Q: Which sequences are we starting from?

A: The target is an abasic site processing protein from Flavobacteriaceae: MCYHTSQKKQNRETIKNDFGVNVIDSDYIPTYYHVNGFQRPQMMVITEQEPEKIQLATWSIAPPNSEDIMGYWKKTGGGCVNTRIESLFEARTPYWKKDAILGNKCVFIVDGMFKVYTASNKNKIPMLVRRPNDELFGVLGYYTEQGGILTASMLTTDSDDFIGQFHKRMTFAFEPQDVEYFFQLNSEEDFKNEIQVHQTRGFEYYSVSHDVINSHKESNRPDIISKVDYPELNTLF

The binder is a nanobody: QVQLVESGGGLVQAEGSLRLSCLVSGDISDAQSVGWYRQAPGKQREFVARIYLLGLISYADSVRGRFTISKDNSKKTLYLQMGSLQPEDTAVYYCRLDSTYEYWGQGTQVTVSS

Structure prediction before any mutation:
């Protein structure tokens, strides 16, 4: 479940300073206490082609020469919000994706990820995974551009032990200072090495409302990120 | 404030066994995981084993199958049962608890001789 995030920061100077950029190229800051990638939201990204600024991208990647982006999304479905990094090195993968990962990497700017823990009684418990001080962090992705519109997908890999508590797949989450490092990954070998060494570090989590995973409930509200206790969960001792 | 106190270290012959304990005290209501690390002379501190809040247990490859991590919640004690010990297991073993902050014990020496 790698398609539920938050980004609650609104102060432009704070966002720019955290990522070391000079400009946010947008009239507004997309703000979400919770957002589902399948809603194709606008997201803040830093692109490797223009790393000096933050731009908006639609979270749902499309080919760079598509004449019907909406038709592409309907046909492709969930494969537009998350991309398995391993698939980008397979022979059957379309060339535009292979080109994009090598030259059009991007970083999604977020402050939380929502995960689902399945308890022993099969109850699904949403968890907010975040930095302890609610700090912004980056998530690695790739993008294409068509007619001045950026579209992007997050990249996923096999989970480390921390994210493995929830799910077998994870995103590449990292601190803002590491953006330049990730942009230097330029070959299949570079990505294979990064897959082996990447760890989700410096994160905490707590349980939140079921409304995060209920498509019939309004979930983009301030109290969605409030802690909710569940009897299925124990303390560490 | 959290305190971690390791015990059970000592000198043991190769192929022997040893059980380490870590007594945990203080406010741990926000703790996410507890585990063991070790540091051999001249080497970096390395991960050994960990129990996460939600029950996942994780081991370093070098100890998998030989060491067993466990805990006794009523005694607030973490354990490391070490079997088939080799000289390469010689190190100071540290208990670590992760919460808002990371907490470390002072360490207990394990020495494996032939």

Q: Where do they meet?

A: The nanobody's CDR2 meets the target's helical D161, F162, Q165 and F166 and strand residues Y117 and Y205. CDR1 also reaches Y205 and, with the framework, surrounds the target's loop residues L236 and F237. Numbering is sequential along each chain, not an antibody scheme; here, numbers above 114 always belong to the target. Each mutation's effect is inferred from modelling, so structures and outcomes alike are computed, not measured.

Q: Should I expect I28Y/L54V to leave binding intact, or change it?

A: Change it, for the worse, in the prediction. I28 in CDR1 rests on the target's F237, and L54 in CDR2 on Y117, F166 and Y205. The candidate has no reliable pose, so either the bulky tyrosine or the shorter valine could be responsible.

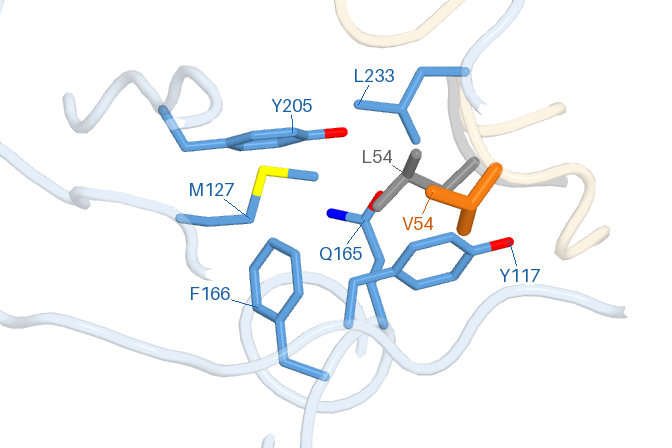
L54V near target Y117, F166 and Y205, with the old side chain gray, the new orange and target residues blue. In every panel, a dashed line is a polar contact in that particular model; the discussion ignores those that don't recur across predictions.

Q: Is L53Q an upgrade?

A: Yes, a predicted upgrade, and it becomes the parent sequence. In CDR2, L53 only leans on target Y205, T235 and L236. Glutamine still touches the last two and hydrogen-bonds to Y205 and the N234 backbone, apparently supplying polar partners that leucine cannot. The binder's L54 backbone also gains a bond to Y117.

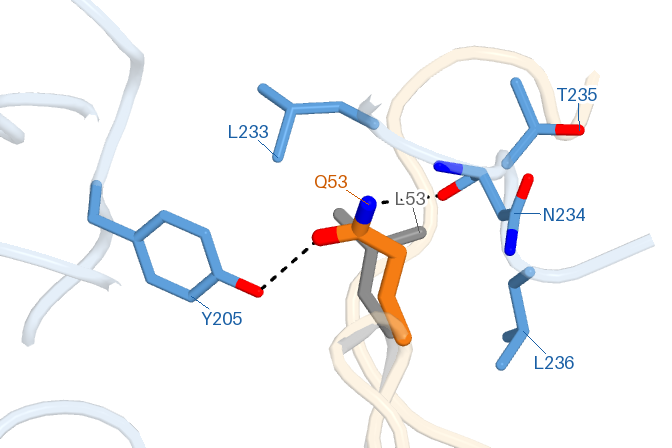
L53Q with target Y205, N234, T235 and L236.

Q: Would S33L/L56F be a gain or a loss?

A: A predicted loss. Position 33 in CDR1 still only grazes target L236, and 56 in CDR2 still touches D161 and Q165. The added bulk may shift both loops, since Q32 stops packing against Y205, Q53 leaves T235 and L54 loses its Y117 bond.

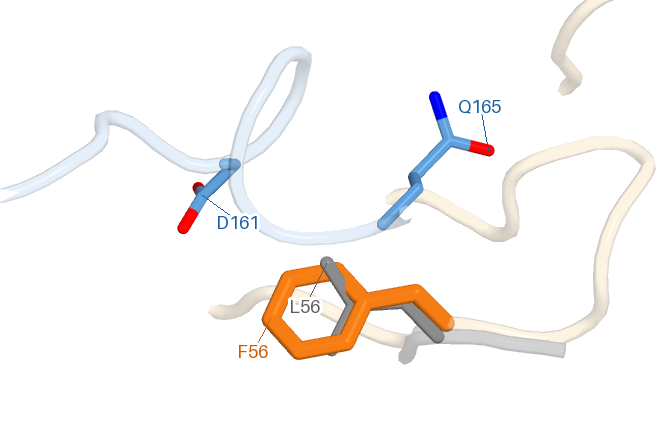
L56F with target D161 and Q165.

Q: Give me a call on A31L/Q32T: keep, cut, or indifferent?

A: Cut; predicted binding is far worse, with no dependable pose. In CDR1, A31 sits against target L236, while Q32 lies along Y205 and bonds to its backbone. Leucine may crowd the site, or threonine may fall short.

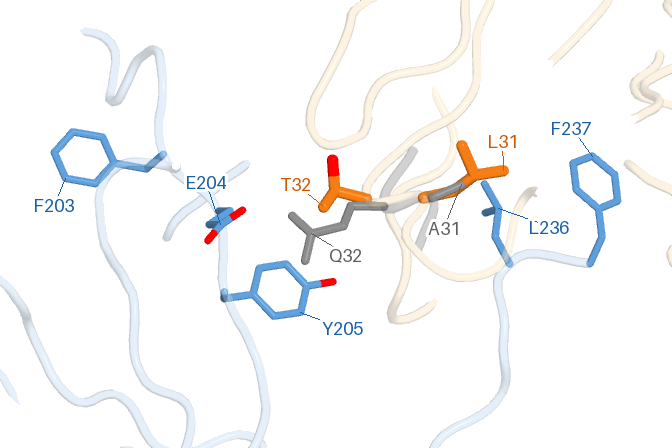
A31L/Q32T laid onto the earlier pose, near target Y205 and L236.

Q: Does S33I/Y52N leave binding intact?

A: No, it is predicted to be much worse, and the model cannot place it confidently. S33 hardly meets target L236, but Y52 in CDR2 covers D161, F162 and Q165. Losing that ring is a plausible cause, though isoleucine may contribute.

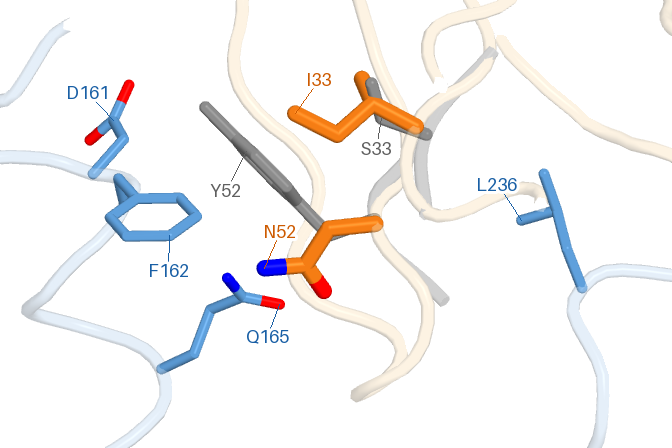
S33I/Y52N laid onto the earlier pose, near target D161, F162, Q165 and L236.

Q: Is L54I an upgrade?

A: No, a large predicted downgrade, with no trustworthy pose. L54 nestles among target Y117, M127, Q165, F166 and Y205. Isoleucine is equally greasy but branches next to the backbone, as valine does, which suggests this pocket selects for shape.

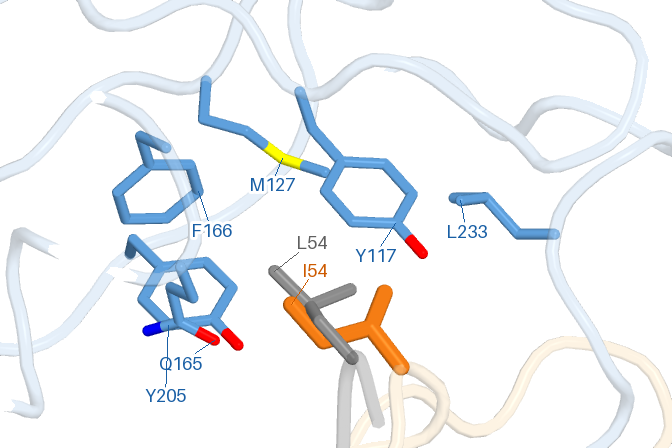
L54I among target Y117, M127, F166 and Y205.

Q: Would Y52F/T100H be a gain or a loss?

A: A predicted gain, and both mutations join the parent sequence. F52 keeps tyrosine's contacts with target D161, F162 and Q165. In CDR3, T100 has no lasting contact, whereas histidine reaches P132 and hydrogen-bonds to E204. That new foothold may help, but the pair shares the credit.

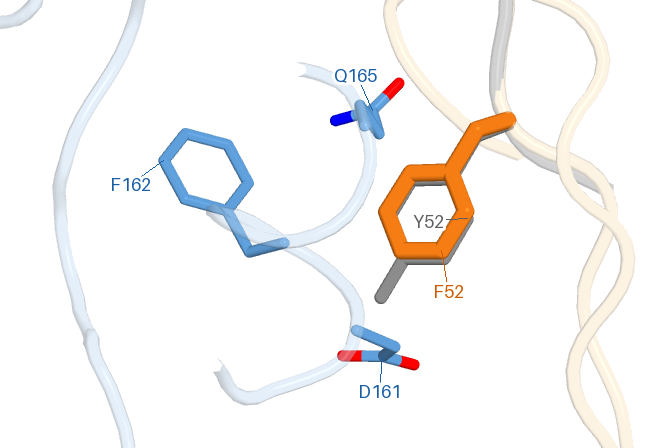
Y52F with target D161, F162 and Q165.

Q: Keep, cut, or indifferent on Q32N/F52Y?

A: Cut; modelled binding worsens. N32 touches target Y205 without glutamine's backbone bond, and Y52 retains only F162. The parent sequence's salt bridge from binder R50 to target D161 also goes, as does the L54 bond to Y117.

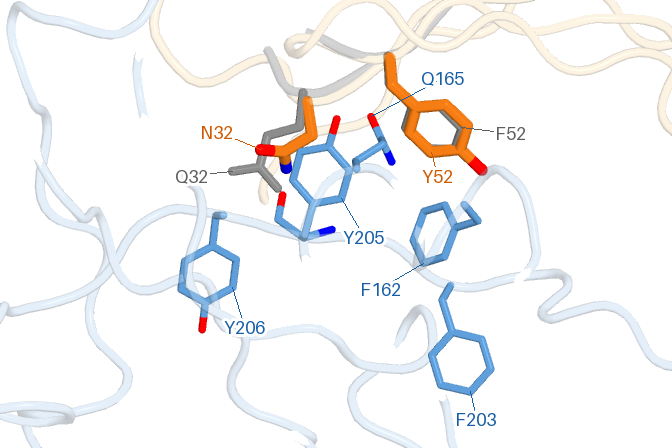
Q32N/F52Y, with the old binder laid onto the new pose, near target F162, Q165 and Y205.

Q: Should I expect Q32N/S58T to change binding?

A: Yes, for the worse, as computed. N32 merely brushes the target around Y205. In CDR2, threonine still touches D161 but loses serine's hydrogen bond, perhaps because its methyl turns the hydroxyl away. Bonds from H100 to E204 and L54 to Y117 disappear too.

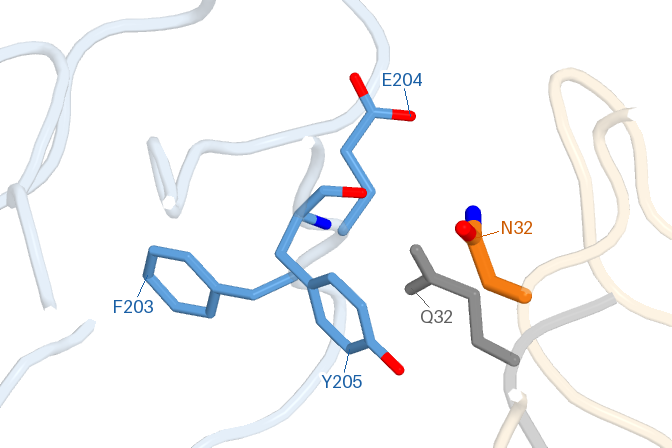
Q32N with target F203, E204 and Y205.

Q: Is Q32N/L56P an upgrade?

A: No, more of a predicted sidegrade, so the parent sequence stays. N32 preserves glutamine's hold on target Y205. Proline gives up leucine's D161 contact and only skims Q165. R50 loses its salt bridge while H100 gains a bond to the P132 backbone, possibly balancing out.

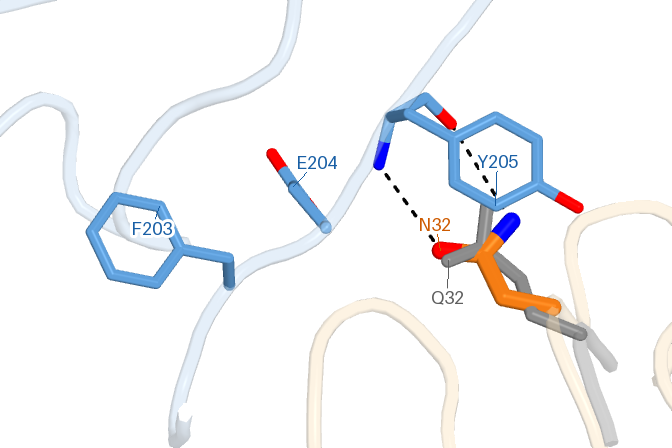
Q32N beside target F203, E204 and Y205.

Q: Q32R/F52Y: gain or loss?

A: A large predicted loss. Arginine keeps glutamine's contacts with target Y205, but Y52 slips off F162. The R50 bridge breaks, L54 leaves M127 and H100 leaves P132. Either mutation could be disturbing the fit.

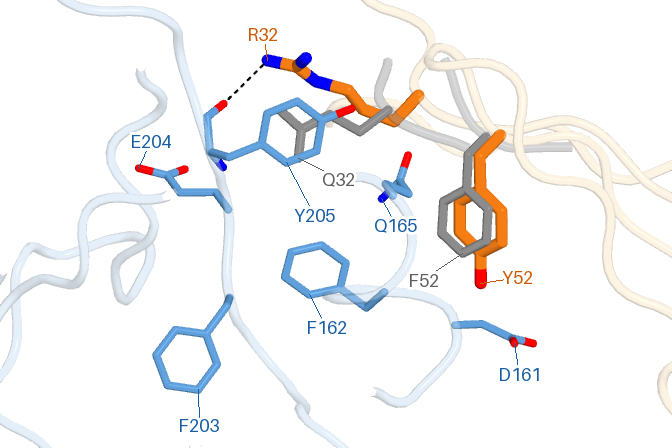
Q32R/F52Y with target D161, F162, Q165 and Y205.

Q: What is your call on S58K?

A: Cut; expected binding worsens. Lysine replaces serine's hydrogen bond with a salt bridge to target D161, but F52 loses F162 and L56 loses D161. The long side chain seems to cost more in packing than its charge earns.

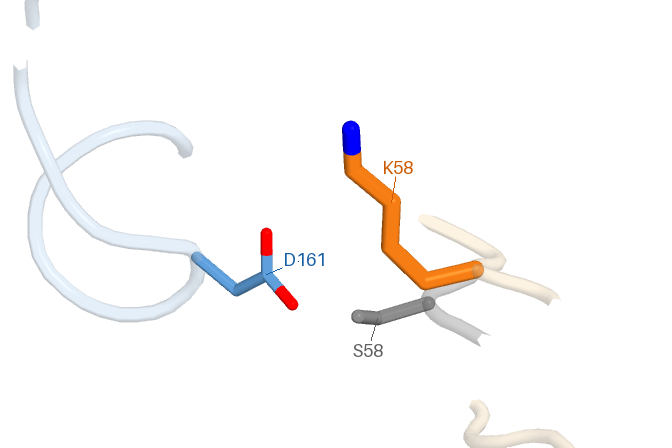
S58K with target D161.

Q: Should I expect I28T/Q32N to leave binding intact, or change it?

A: Change it, for the better, in the prediction; both are carried forward. The smaller T28 still touches target F237, and N32 keeps both Y205 contacts. Binder D30 gains a salt bridge to K227, and H100 bonds to the P132 backbone. CDR1 may settle better, though neither mutation is tested alone.

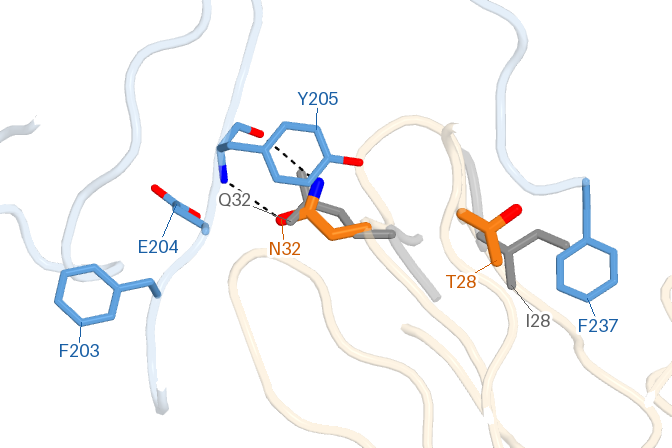
I28T/Q32N with target Y205 and F237.

Q: Is S33G an upgrade?

A: No, a steep predicted downgrade. Both residues scarcely reach target L236, and only the R50 bridge to D161 is lost, so contacts explain little. Glycine may make CDR1 too flexible.

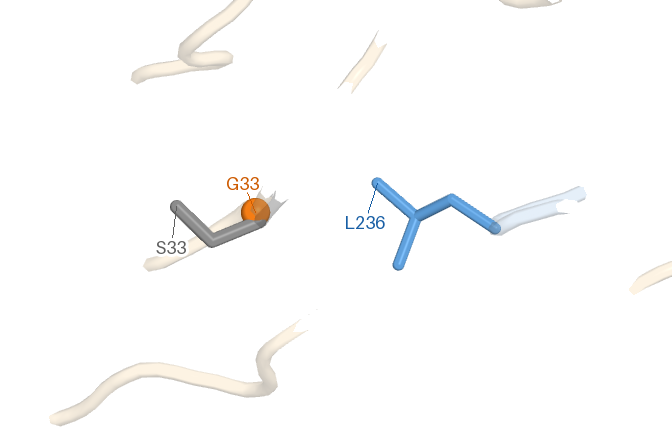
S33G with target L236.

Q: Would F52Y/S58T be a gain or a loss?

A: A heavy predicted loss. The grip on target D161 loosens: Y52 no longer touches it, T58 lacks serine's hydrogen bond and R50 loses its bridge. Q53 also leaves T235, and H100 loses its P132 bond.

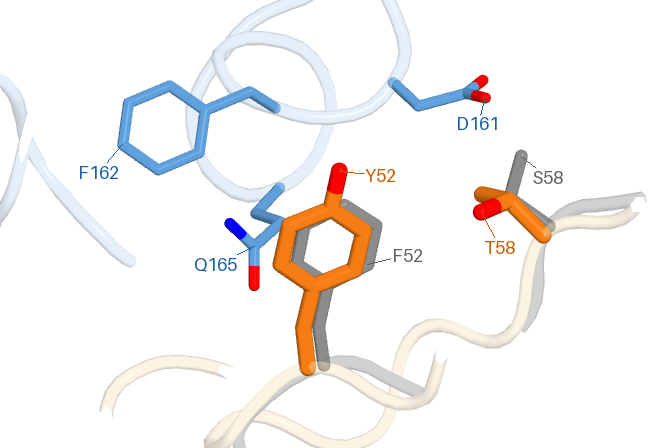
F52Y/S58T with target D161, F162 and Q165.

Q: Give me a call on F52Y/H100T.

A: Cut; modelled binding falls sharply. T100 gives up target P132 and E204, while Y52 keeps F162 but trades D161 and Q165 for Y205. N32 loses Y205 and D30 its salt bridge. New backbone bonds from D30 to K227 and L54 to Y205 apparently cannot compensate.

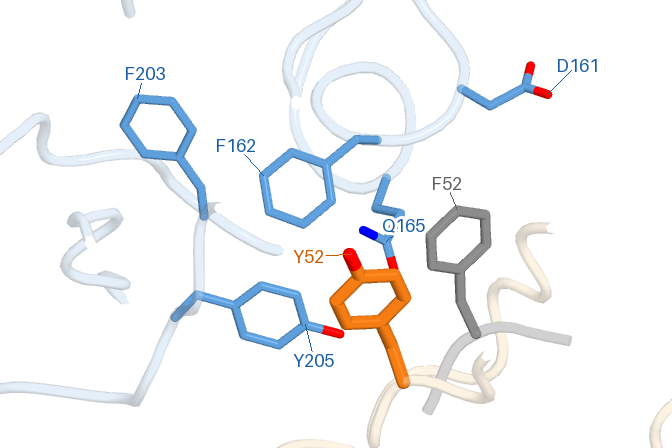
F52Y with target D161, F162, Q165 and Y205.

Q: Does T28D/S58N leave binding intact?

A: No, predicted binding is far worse. D28 still touches target F237, but puts a charge against a nonpolar ring, which may be costly. N58 bonds to D161 without serine's packing, and H100 loses its bonds to P132 and E204.

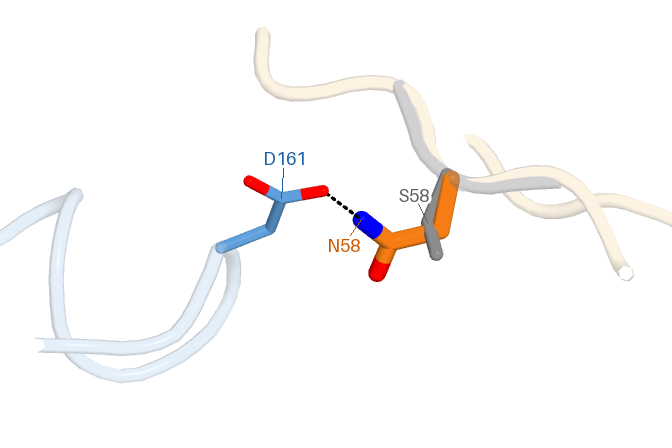
S58N near target D161, with the old binder laid onto the new pose.

Q: Which candidate comes out best?

A: The one carrying I28T/Q32N/Y52F/L53Q/T100H, with a confidently modelled interface and predicted binding far better than the start: QVQLVESGGGLVQAEGSLRLSCLVSGDTSDANSVGWYRQAPGKQREFVARIFQLGLISYADSVRGRFTISKDNSKKTLYLQMGSLQPEDTAVYYCRLDSHYEYWGQGTQVTVSS

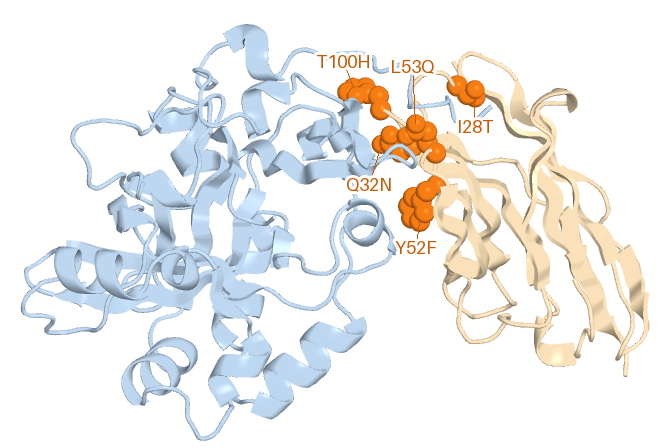
The final complex, with the target pale blue, the binder pale orange and the changed side chains as orange spheres.

Q: What does this target want from a binder?

A: The predictions favor leucine at binder position 54, in the largely aromatic pocket, and glutamine at 53, bonding to target Y205 and N234. Around target D161 and F162, they favor R50 for charge, a small hydroxyl at 58 and phenylalanine at 52. Binder V24, T28, A31, V34, K71, N73 and K76 enclose target L236 and F237. An amide at 32 holds Y205, D30 pairs with K227, and H100 reaches P132 and E204.

They disfavor isoleucine at 54, lysine at 58 and glycine at 33. With less certainty, because these mutations come in pairs, they also argue against bulk at 31 or 33, charge at 28, threonine or asparagine at 58, and a return to tyrosine at 52.